What Makes a Better Minibinder for a Rhodospirillales Acyltransferase

The target is an acyltransferase from Rhodospirillales.

Target sequence: MKLFKKYIKIKGENNQIISPRIKGNHFYDRSPVKIIGSNNRIEIAPENQFYKLEIIINGSNNHISIGEGCWGSLKIIIDTDDTVVKIGKNCAFRGLESGLWERGSRLTIGDEVMAAKDSRMYVSDFHAIVDLESGNAINPGSHITVGNHVWIGERAMILKNNTVADDIIIAAGAIVTKDLSESHSIYAGNPAHKVKSGVTWHEEKYDVYQSKRILQGC

Starting binder sequence: SLNLTRAERVRNHYALLDRFESPEELAAYLQSQGYEVDWDAEDEDDRYESLWRAARAFARTEAFLELMRQ

Predicted structure:
């Protein structure tokens, strides 16, 4: 009896996974990757410490890249073709889930992003909203772009077609329905709106950060 | 704590993980070293996050180097 699950399942042609850590042969190789389709490429930089990196692709010509220094738990679901997911360096994810459902859509996450538990980034609405007068679907999803040094609070959600500027804090439970353009600010609520400016955040626990600052002030 | 590059931190992290055959054994060891590891959490991701956070912190210490000499 094998004690470790096999995490990688690939069906289709010309699919590539370039990662030093997706092998599935030790308890820390918890990176379930499932691909059904062709010409998909997953590139994970060698200096990552994910305890879970879940990637599901049902489609073709999709490209995922993740920079070095990232860690935690991340789930990416692609059910379409021709998408690009680009994640920068030094990010921490605590169960972030993202979905890309429309052809050619793009998810971009910069450097030093911290996504707290159960946060979500859905690049499209999946189902069509139809205008009764025209008969046309009116809710296309093409992108989500998150800049550098953004803190996304627990259970916060970023909806389709939004750009979040650098150095923004998105409060827990916030629903981002439009661009967040003012850096060094906190956005909160549903819909998310600016509630404070002139602030930033650090990864260190409050007491640790404050103790170091007091010692430096001496 | 040690003054390490990112590559060294990642290498030490996985060297630490390789010393143990299960996450339970690693959790027990890190708890014995004073780290907060909530291995009894009902949510699997909470268990692994607490374990990884502790392991990453321990792998940057002199105590880690001492463990590796054994």
């Amino acid at each position: 009896m094998k004690l470790f699950k096999k995490y990688i399942k690939i069906k289709g042609e010309n699919n590539q996974i370039i990662s030093p850590r997706i092998k599935g042969n030790h308890f820390y190789d918890r990176s379930p990757v499932k691909i059904i389709g062709s010409n998909n490429r997953i590139e994970i930089a060698p200096e990552n410490q994910f305890y879970k990196l879940e990637i599901i692709i049902n489609g073709s010509n999709n490209h995922i890249s993740i920079g070095e220094g990232c860690w935690g738990s991340l789930k990416i679901i692609i059910d379409t073709d021709d998408t690009v997911v680009k994640i920068g360096k030094n990010c921490a994810f605590r169960g972030l889930e993202s979905g890309l459902w429309e052809r050619g859509s793009r998810l971009t996450i910069g450097d030093e992003v911290m996504a707290a538990k159960d946060s979500r980034m859905y690049v499209s609405d999946f189902h069509a909203i139809v205008d009764l007068e025209s008969g046309n679907a009116i809710n296309p999803g093409s992108h989500i772009t998150v800049g550098n040094h953004v803190w996304i609070g627990e259970r916060a959600m970023i909806l389709k077609n939004n750009t979040v500027a650098d150095d923004i804090i998105i409060a827990a439970g916030a629903i981002v329905t439009k661009d967040l353009s003012e850096s060094h600010s906190i956005y909160a609520g549903n819909p998310a709106h600016k509630v404070k400016s002139g602030v930033t955040w650090h990864e260190e626990k409050y007491d640790v950060y404050q103790s170091k600052r007091i010692l430096q002030g001496c | 704590s040690l003054n390490l590059t990112r590559a060294e931190r990642v290498r030490n992290h996985y060297a630490l993980l390789d010393r143990f055959e299960s996450p339970e054994e690693l959790a027990a060891y890190l708890q014995s070293q004073g780290y907060e590891v909530d291995w009894d959490a009902e949510d699997e991701d909470d268990r692994y996050e607490s374990l990884w956070r502790a392991a990453r912190a321990f792998a940057r210490t002199e105590a880690f180097l001492e463990l590796m000499r054994q």

Every structure and outcome here is computed rather than measured, and each effect comes from comparing predicted interfaces.

1. Problem: Is the E49P candidate expected to keep, gain or lose binding relative to the starting design, our first reference? Solution: It is expected to lose a great deal. In the binder's third helix, Glu49 lies against the target's Tyr51, Trp71 and Arg94, forming a salt bridge with the arginine. With proline, no reliable bound arrangement emerges. Proline lacks the backbone NH that a helix uses for hydrogen bonding, so it plausibly distorts this one. The reference stands.

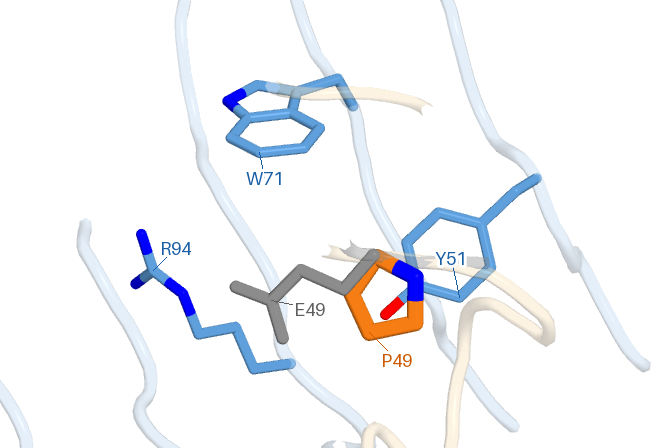
E49P, overlaid on the earlier design's pose near Tyr51, Trp71 and Arg94, with the old side chain gray, the new one orange and target residues blue. In every panel, a dashed line is a polar contact in that particular model; the description keeps to bonds found in a majority of the models.

2. Problem: Would Y14E make the modelled binding worse or better? Solution: Worse. Tyr14, in the binder's first helix, rests against the target's Arg21, Tyr28 and Gln49 and hydrogen-bonds to the backbone of its Asn48. Glutamate trades all this for a salt bridge to target Lys23, while the backbone of binder Ala7 gains a hydrogen bond to target Glu47. These apparently cannot replace a well-seated aromatic ring, and Tyr14 stays.

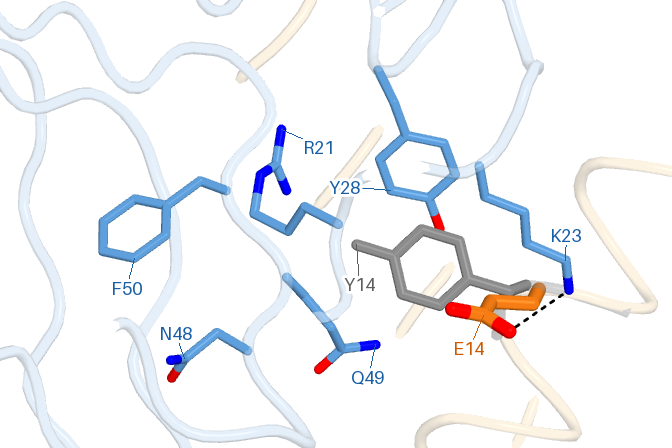
Y14E with the target's Arg21, Lys23, Tyr28, Asn48, Gln49 and Phe50.

3. Problem: Up, down or flat: where does predicted binding go after E36D and R69A together? Solution: Flat. Binder position 36 is in a loop and position 69 is in the fourth helix, and neither holds a lasting contact with the target before or after. That probably explains why shortening one side chain and removing the other's charge matters so little. Neither swap is kept.

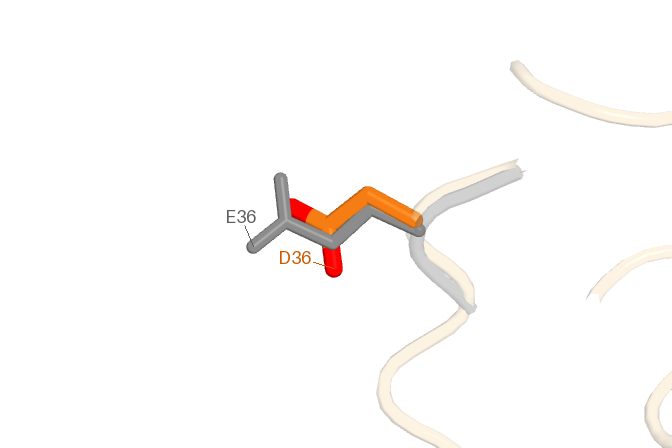
E36D, with no target residue near enough to draw.

4. Problem: Would we regret ordering R6L, going by the prediction? Solution: No, predicted binding improves. Arg6, in the binder's first helix, makes salt bridges to the target's Glu47 and Glu68 and a hydrogen bond to its Asn90. Leucine gives these up but still fits against Glu47, Glu68 and Gly69. Elsewhere, binder Leu17 shifts from target Tyr28 to Phe27, and binder Asp45 leaves target Tyr51. Exposed salt bridges compete with water, so a compact, helix-friendly side chain may serve better even beside acids. This candidate becomes the reference.

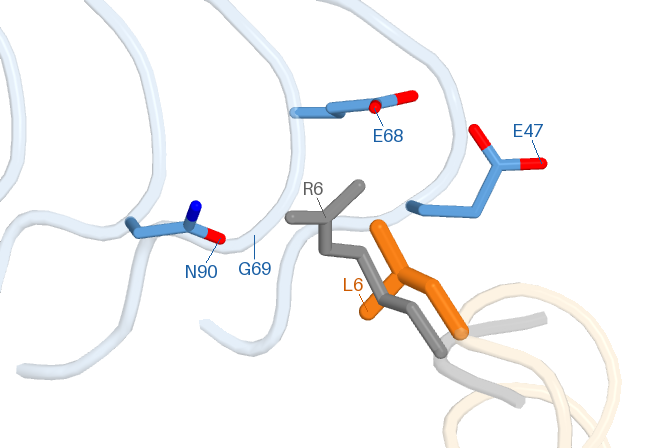
R6L with the target's Glu47, Glu68, Gly69 and Asn90.

5. Problem: If the reference acquires D46E and Y48A, which way does computed binding move? Solution: Downward, most likely. Both sit in the binder's third helix. Asp46 has a salt bridge to target Lys117, which the longer glutamate only grazes. Tyr48 contacts the target's Arg30 and Tyr51, and alanine retains only Tyr51. Binder Tyr14 also loses its hydrogen bond to target Asn48, and binder Leu17 its contact with target Phe27. Either swap could be responsible, and both are dropped.

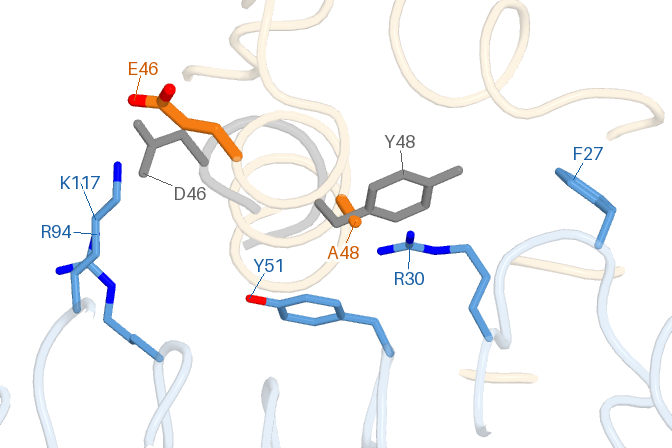
Y48A and D46E with the target's Phe27, Arg30, Tyr51, Arg94 and Lys117.

6. Problem: Should we expect H13F to improve, impair or maintain binding? Solution: It likely improves it. Histidine and phenylalanine at this position in the binder's first helix both lie against target Gln49, and with the swap, binder Tyr14 picks up contact with target Arg21. A larger, nonpolar ring may cover the glutamine better and help settle the tyrosine next door. The candidate, carrying R6L and H13F, is the new reference.

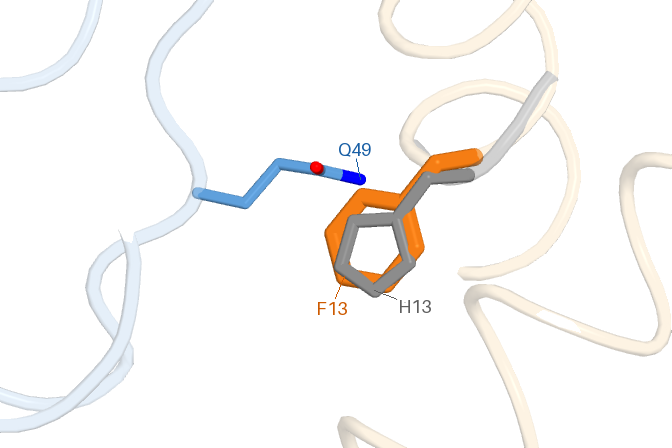
H13F with the target's Gln49.

7. Problem: Is a candidate with V10S and E44R expected to keep, gain or lose binding? Solution: It is likely to lose binding. Val10, in the binder's first helix, touches the target's Glu47 and Gln49, whereas serine reaches only Glu47. In the third helix, Glu44 pairs with target Arg30, and arginine pairs with target Asp29 instead. Binder Arg56 also stops resting on Gln49. Thinner coverage of that glutamine is a plausible cause, though the charge reversal may contribute. We keep the reference.

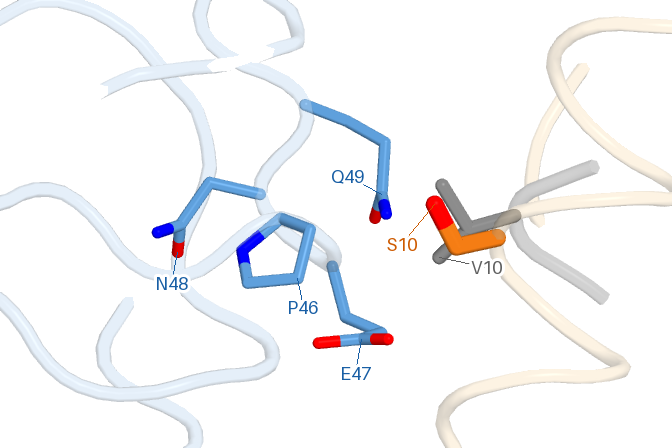
V10S with the target's Pro46, Glu47, Asn48 and Gln49.

8. Problem: Would L6F leave the binder worse or better at binding in the model? Solution: Worse. Phenylalanine meets the same target residues as leucine, namely Glu47, Glu68 and Gly69, while a distant salt bridge between binder Asp45 and target Lys52 disappears. The local contacts do not explain the decline, although a broad, rigid ring might nudge the binder out of position. Leu6 stays.

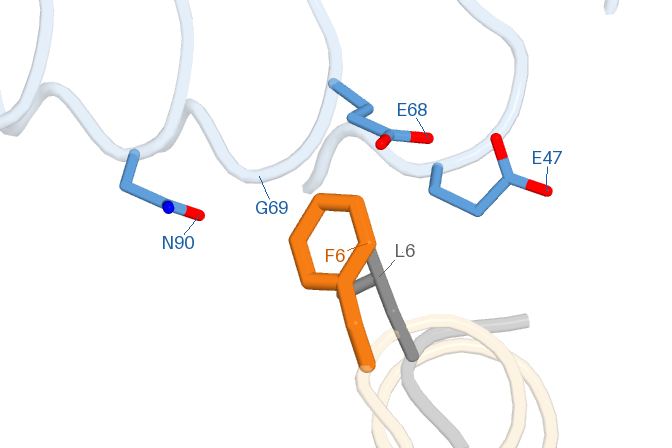
L6F with the target's Glu47, Glu68, Gly69 and Asn90.

9. Problem: After R11E, is computed binding up, down or flat? Solution: Flat. Position 11 is in the binder's first helix, right beside Val10, yet neither arginine nor glutamate engages the target consistently. Neighbours in a helix point about a hundred degrees apart, so one can serve the interface while the next tolerates a charge reversal. The reference is unchanged.

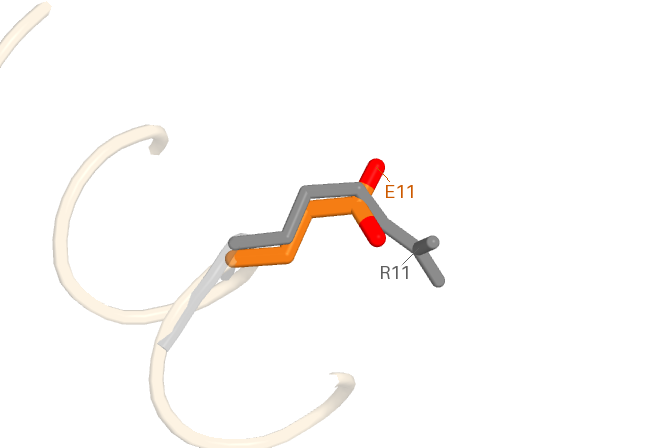
R11E, with no target residue close enough to show.

10. Problem: On predicted binding, is the pair L6M and L51F an order we would regret? Solution: Probably, since predicted binding gets much worse. Methionine keeps Leu6's contacts with the target's Glu47, Glu68 and Gly69. Leu51, in the binder's third helix, has no stable target partner, but phenylalanine there reaches target Tyr28, and binder Tyr14 loses contact with target Gln49. The added ring may crowd the interface, but methionine is not tested alone, so the blame cannot be assigned. Neither swap goes forward.

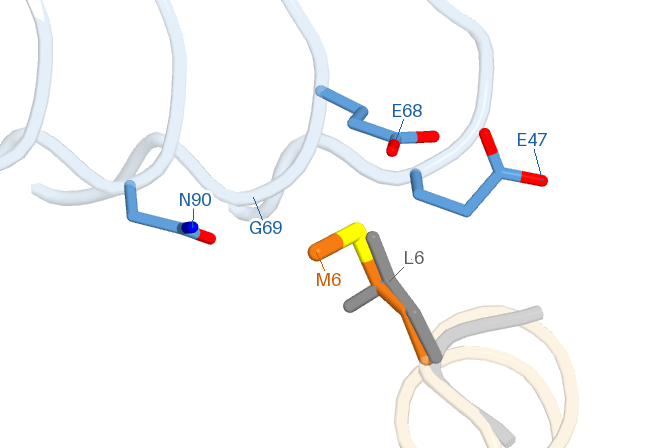
L6M with the target's Glu47, Glu68, Gly69 and Asn90.

11. Problem: Suppose the reference takes on E49A and A57E: in which direction does modelled binding move? Solution: Upward, most likely. Alanine at binder position 49 still touches the target's Tyr51 and Arg94, but gives up the Trp71 contact and the salt bridge. Binder Asp45 now pairs with Arg94 in place of target Lys52 and hydrogen-bonds to Tyr51. Position 57, also in the third helix, makes no persistent target contact either way. Unlike proline, alanine favors a helix, and it may leave room for Asp45, though the credit belongs to the pair. Both swaps enter the reference.

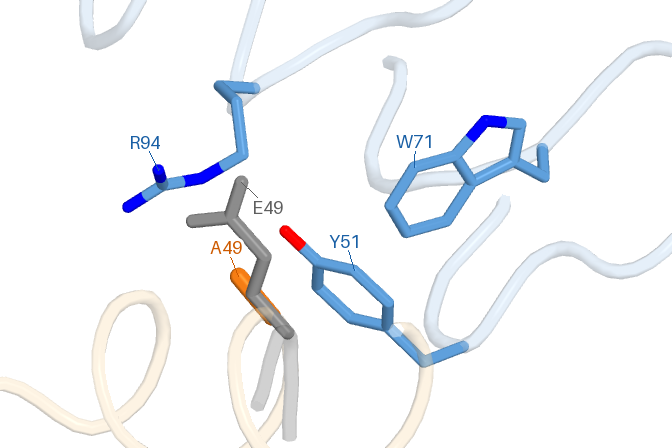
E49A with the target's Tyr51, Trp71 and Arg94.

12. Problem: Do we estimate that F20M improves, impairs or maintains binding? Solution: It likely maintains it. Phe20, in a binder loop, only brushes the target's His26 and Phe27, and methionine brushes Phe27 alone. With so little contact at stake, one hydrophobic side chain seems about as good as the other. The reference keeps Phe20.

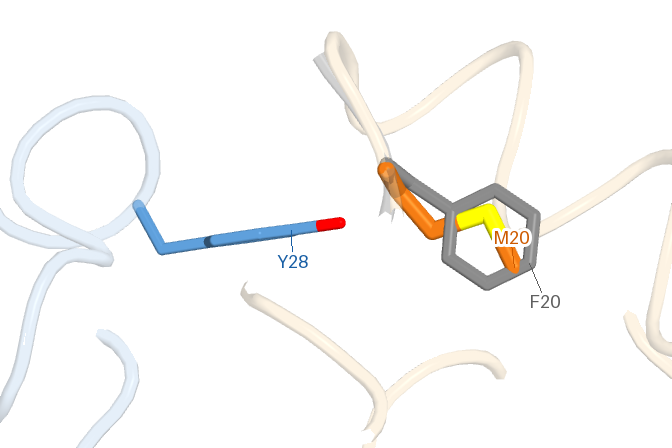
F20M with the target's Tyr28.

13. Problem: Should the Y48M candidate keep, gain or lose binding in the prediction? Solution: It is likely to keep it. Methionine at binder position 48 holds on to target Tyr51 and lets go of target Arg30, while the backbone of binder Phe20 gains a hydrogen bond to target His26. The ring therefore seems replaceable by a long nonpolar chain. Alanine also lost Arg30, so that contact alone probably does not explain candidate 5. With no clear gain, Tyr48 stays.

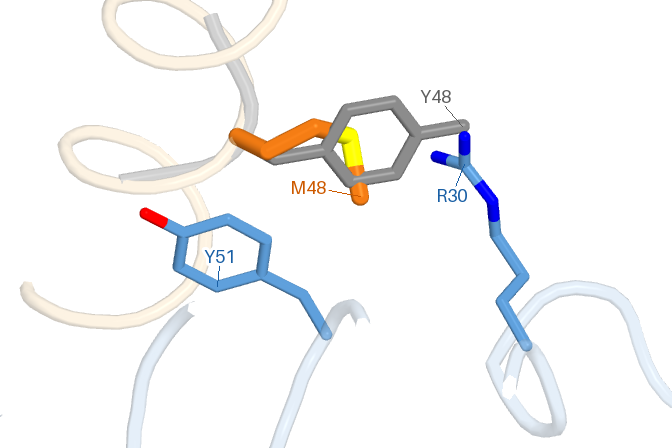
Y48M with the target's Arg30 and Tyr51.

14. Problem: Would D18G make predicted binding worse or better? Solution: Neither. Asp18, in the binder's first helix, touches and hydrogen-bonds to target Tyr28, and glycine does neither. Binder Tyr14 also loses Tyr28, and binder Tyr48 loses target Arg30. The contacts alone would suggest a decline, so perhaps these particular ones contribute little. The swap is not adopted.

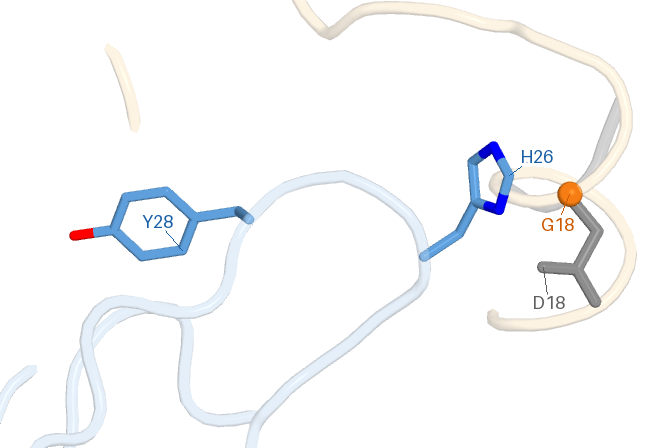
D18G with the target's His26 and Tyr28.

15. Problem: With F13Y, does modelled binding go up, go down or stay flat? Solution: Down, and sharply. Tyrosine still lies against target Gln49, but the binder's Tyr14 and Trp52 lose contact with target Tyr28, and its Asp18 loses the hydrogen bond there. The binder's Ala7, Asp45 and Tyr48 gain contacts with the target's Glu47, Arg94 and Tyr28, respectively. The extra hydroxyl may be hard to accommodate, shifting the whole interface. Since histidine also trails phenylalanine, a nonpolar ring seems preferred, and Phe13 stays.

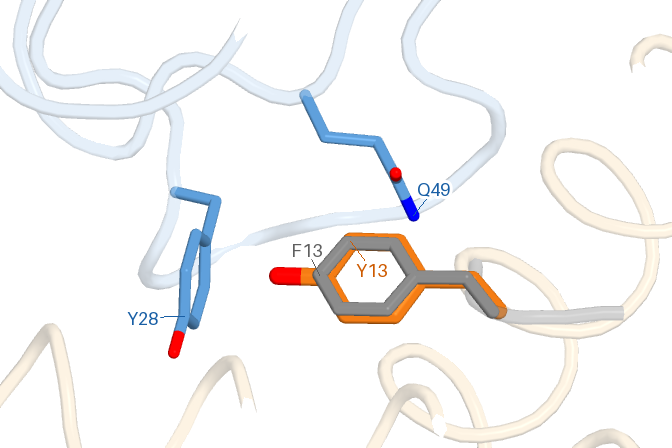
F13Y with the target's Tyr28 and Gln49.

16. Problem: Judged by computed binding, would we regret ordering L26G? Solution: Not really, as computed binding is about unchanged. Leu26, in the binder's second helix, only skims target Phe27. Glycine loses that touch, and the backbone of binder Phe20 gains a hydrogen bond to target His26. The position appears peripheral, although glycine generally makes a helix less stable. The reference stands.

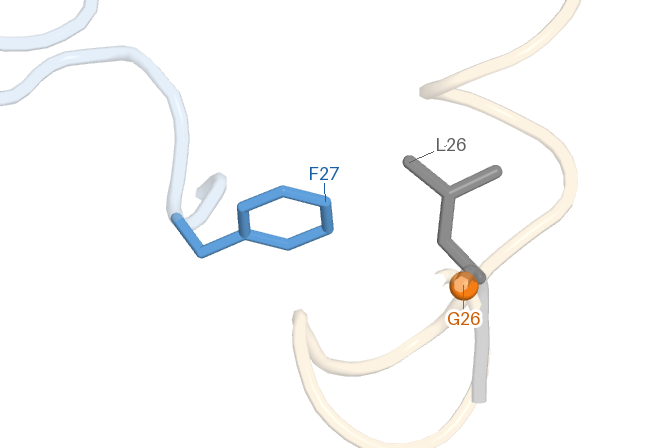
L26G with the target's Phe27.

17. Problem: If the reference acquires R56L, where is binding predicted to move? Solution: Downward, most likely. Arg56, in the binder's third helix, lies against the target's Gln49 and Trp71 and hydrogen-bonds to the glutamine. Leucine keeps both contacts but cannot make the bond, which probably accounts for the decline. The same exchange helps at position 6, so an arginine's worth evidently depends on its partners. Arg56 stays.

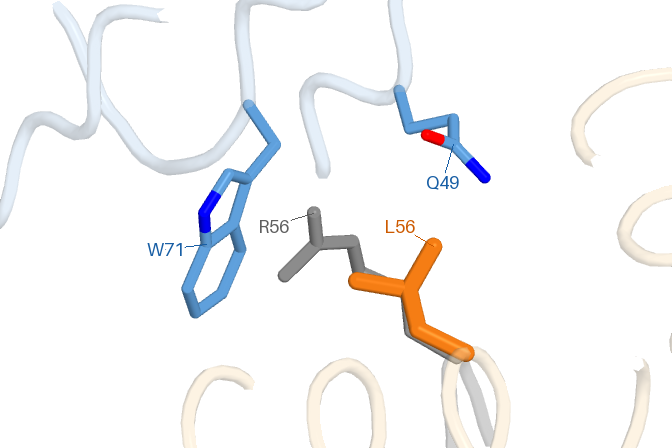
R56L with the target's Gln49 and Trp71.

The best design overall is candidate 11, carrying R6L, H13F, E49A and A57E. It is predicted to bind far better than the starting design, and its interface is modelled with confidence.

Final binder sequence: SLNLTLAERVRNFYALLDRFESPEELAAYLQSQGYEVDWDAEDEDDRYASLWRAAREFARTEAFLELMRQ

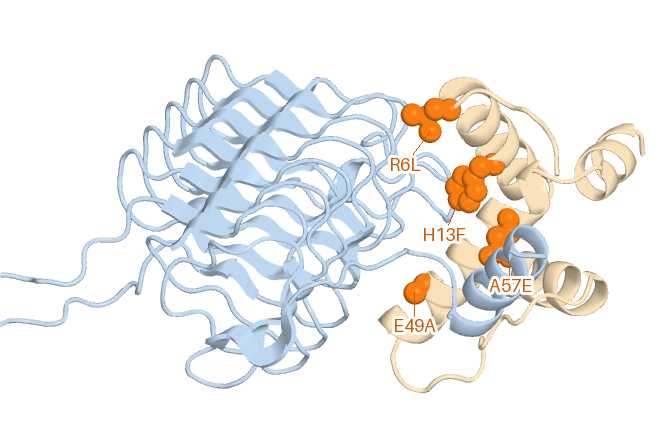
The whole final complex, with the target pale blue, the binder pale orange and the side chains that differ from the start as orange spheres.

What, then, does this target want? The predictions favor a binder whose first and third helices surround the target's Gln49 and meet its aromatic Tyr28, Tyr51 and Trp71. On the binder's first helix, they favor leucine at 6, a nonpolar phenylalanine ring at 13, and tyrosine at 14 for both packing and a hydrogen bond. Val10 is worth keeping, though it is changed only as part of a pair.

On the binder's third helix, the predictions favor an arginine at 56 that can hydrogen-bond to target Gln49, tyrosine or methionine at 48, and a small alanine at 49, tested together with Glu57. Trp52 is never varied, but it spans the target's Tyr28, Gln49, Tyr51 and Trp71 and looks central. The binder's acidic run from Asp43 to Asp46 complements the target's Arg30, Arg94 and Lys117. Binder positions 11, 18, 20, 26, 36 and 69 tolerate the swaps tried.

The predictions argue most strongly against proline at binder position 49, tyrosine at 13, and L6M combined with L51F. They also disfavor phenylalanine at 6, glutamate at 14, leucine at 56, and the pairs D46E with Y48A and V10S with E44R. Here they tend to reward side chains that fit closely, and an added salt bridge does not by itself make a better design.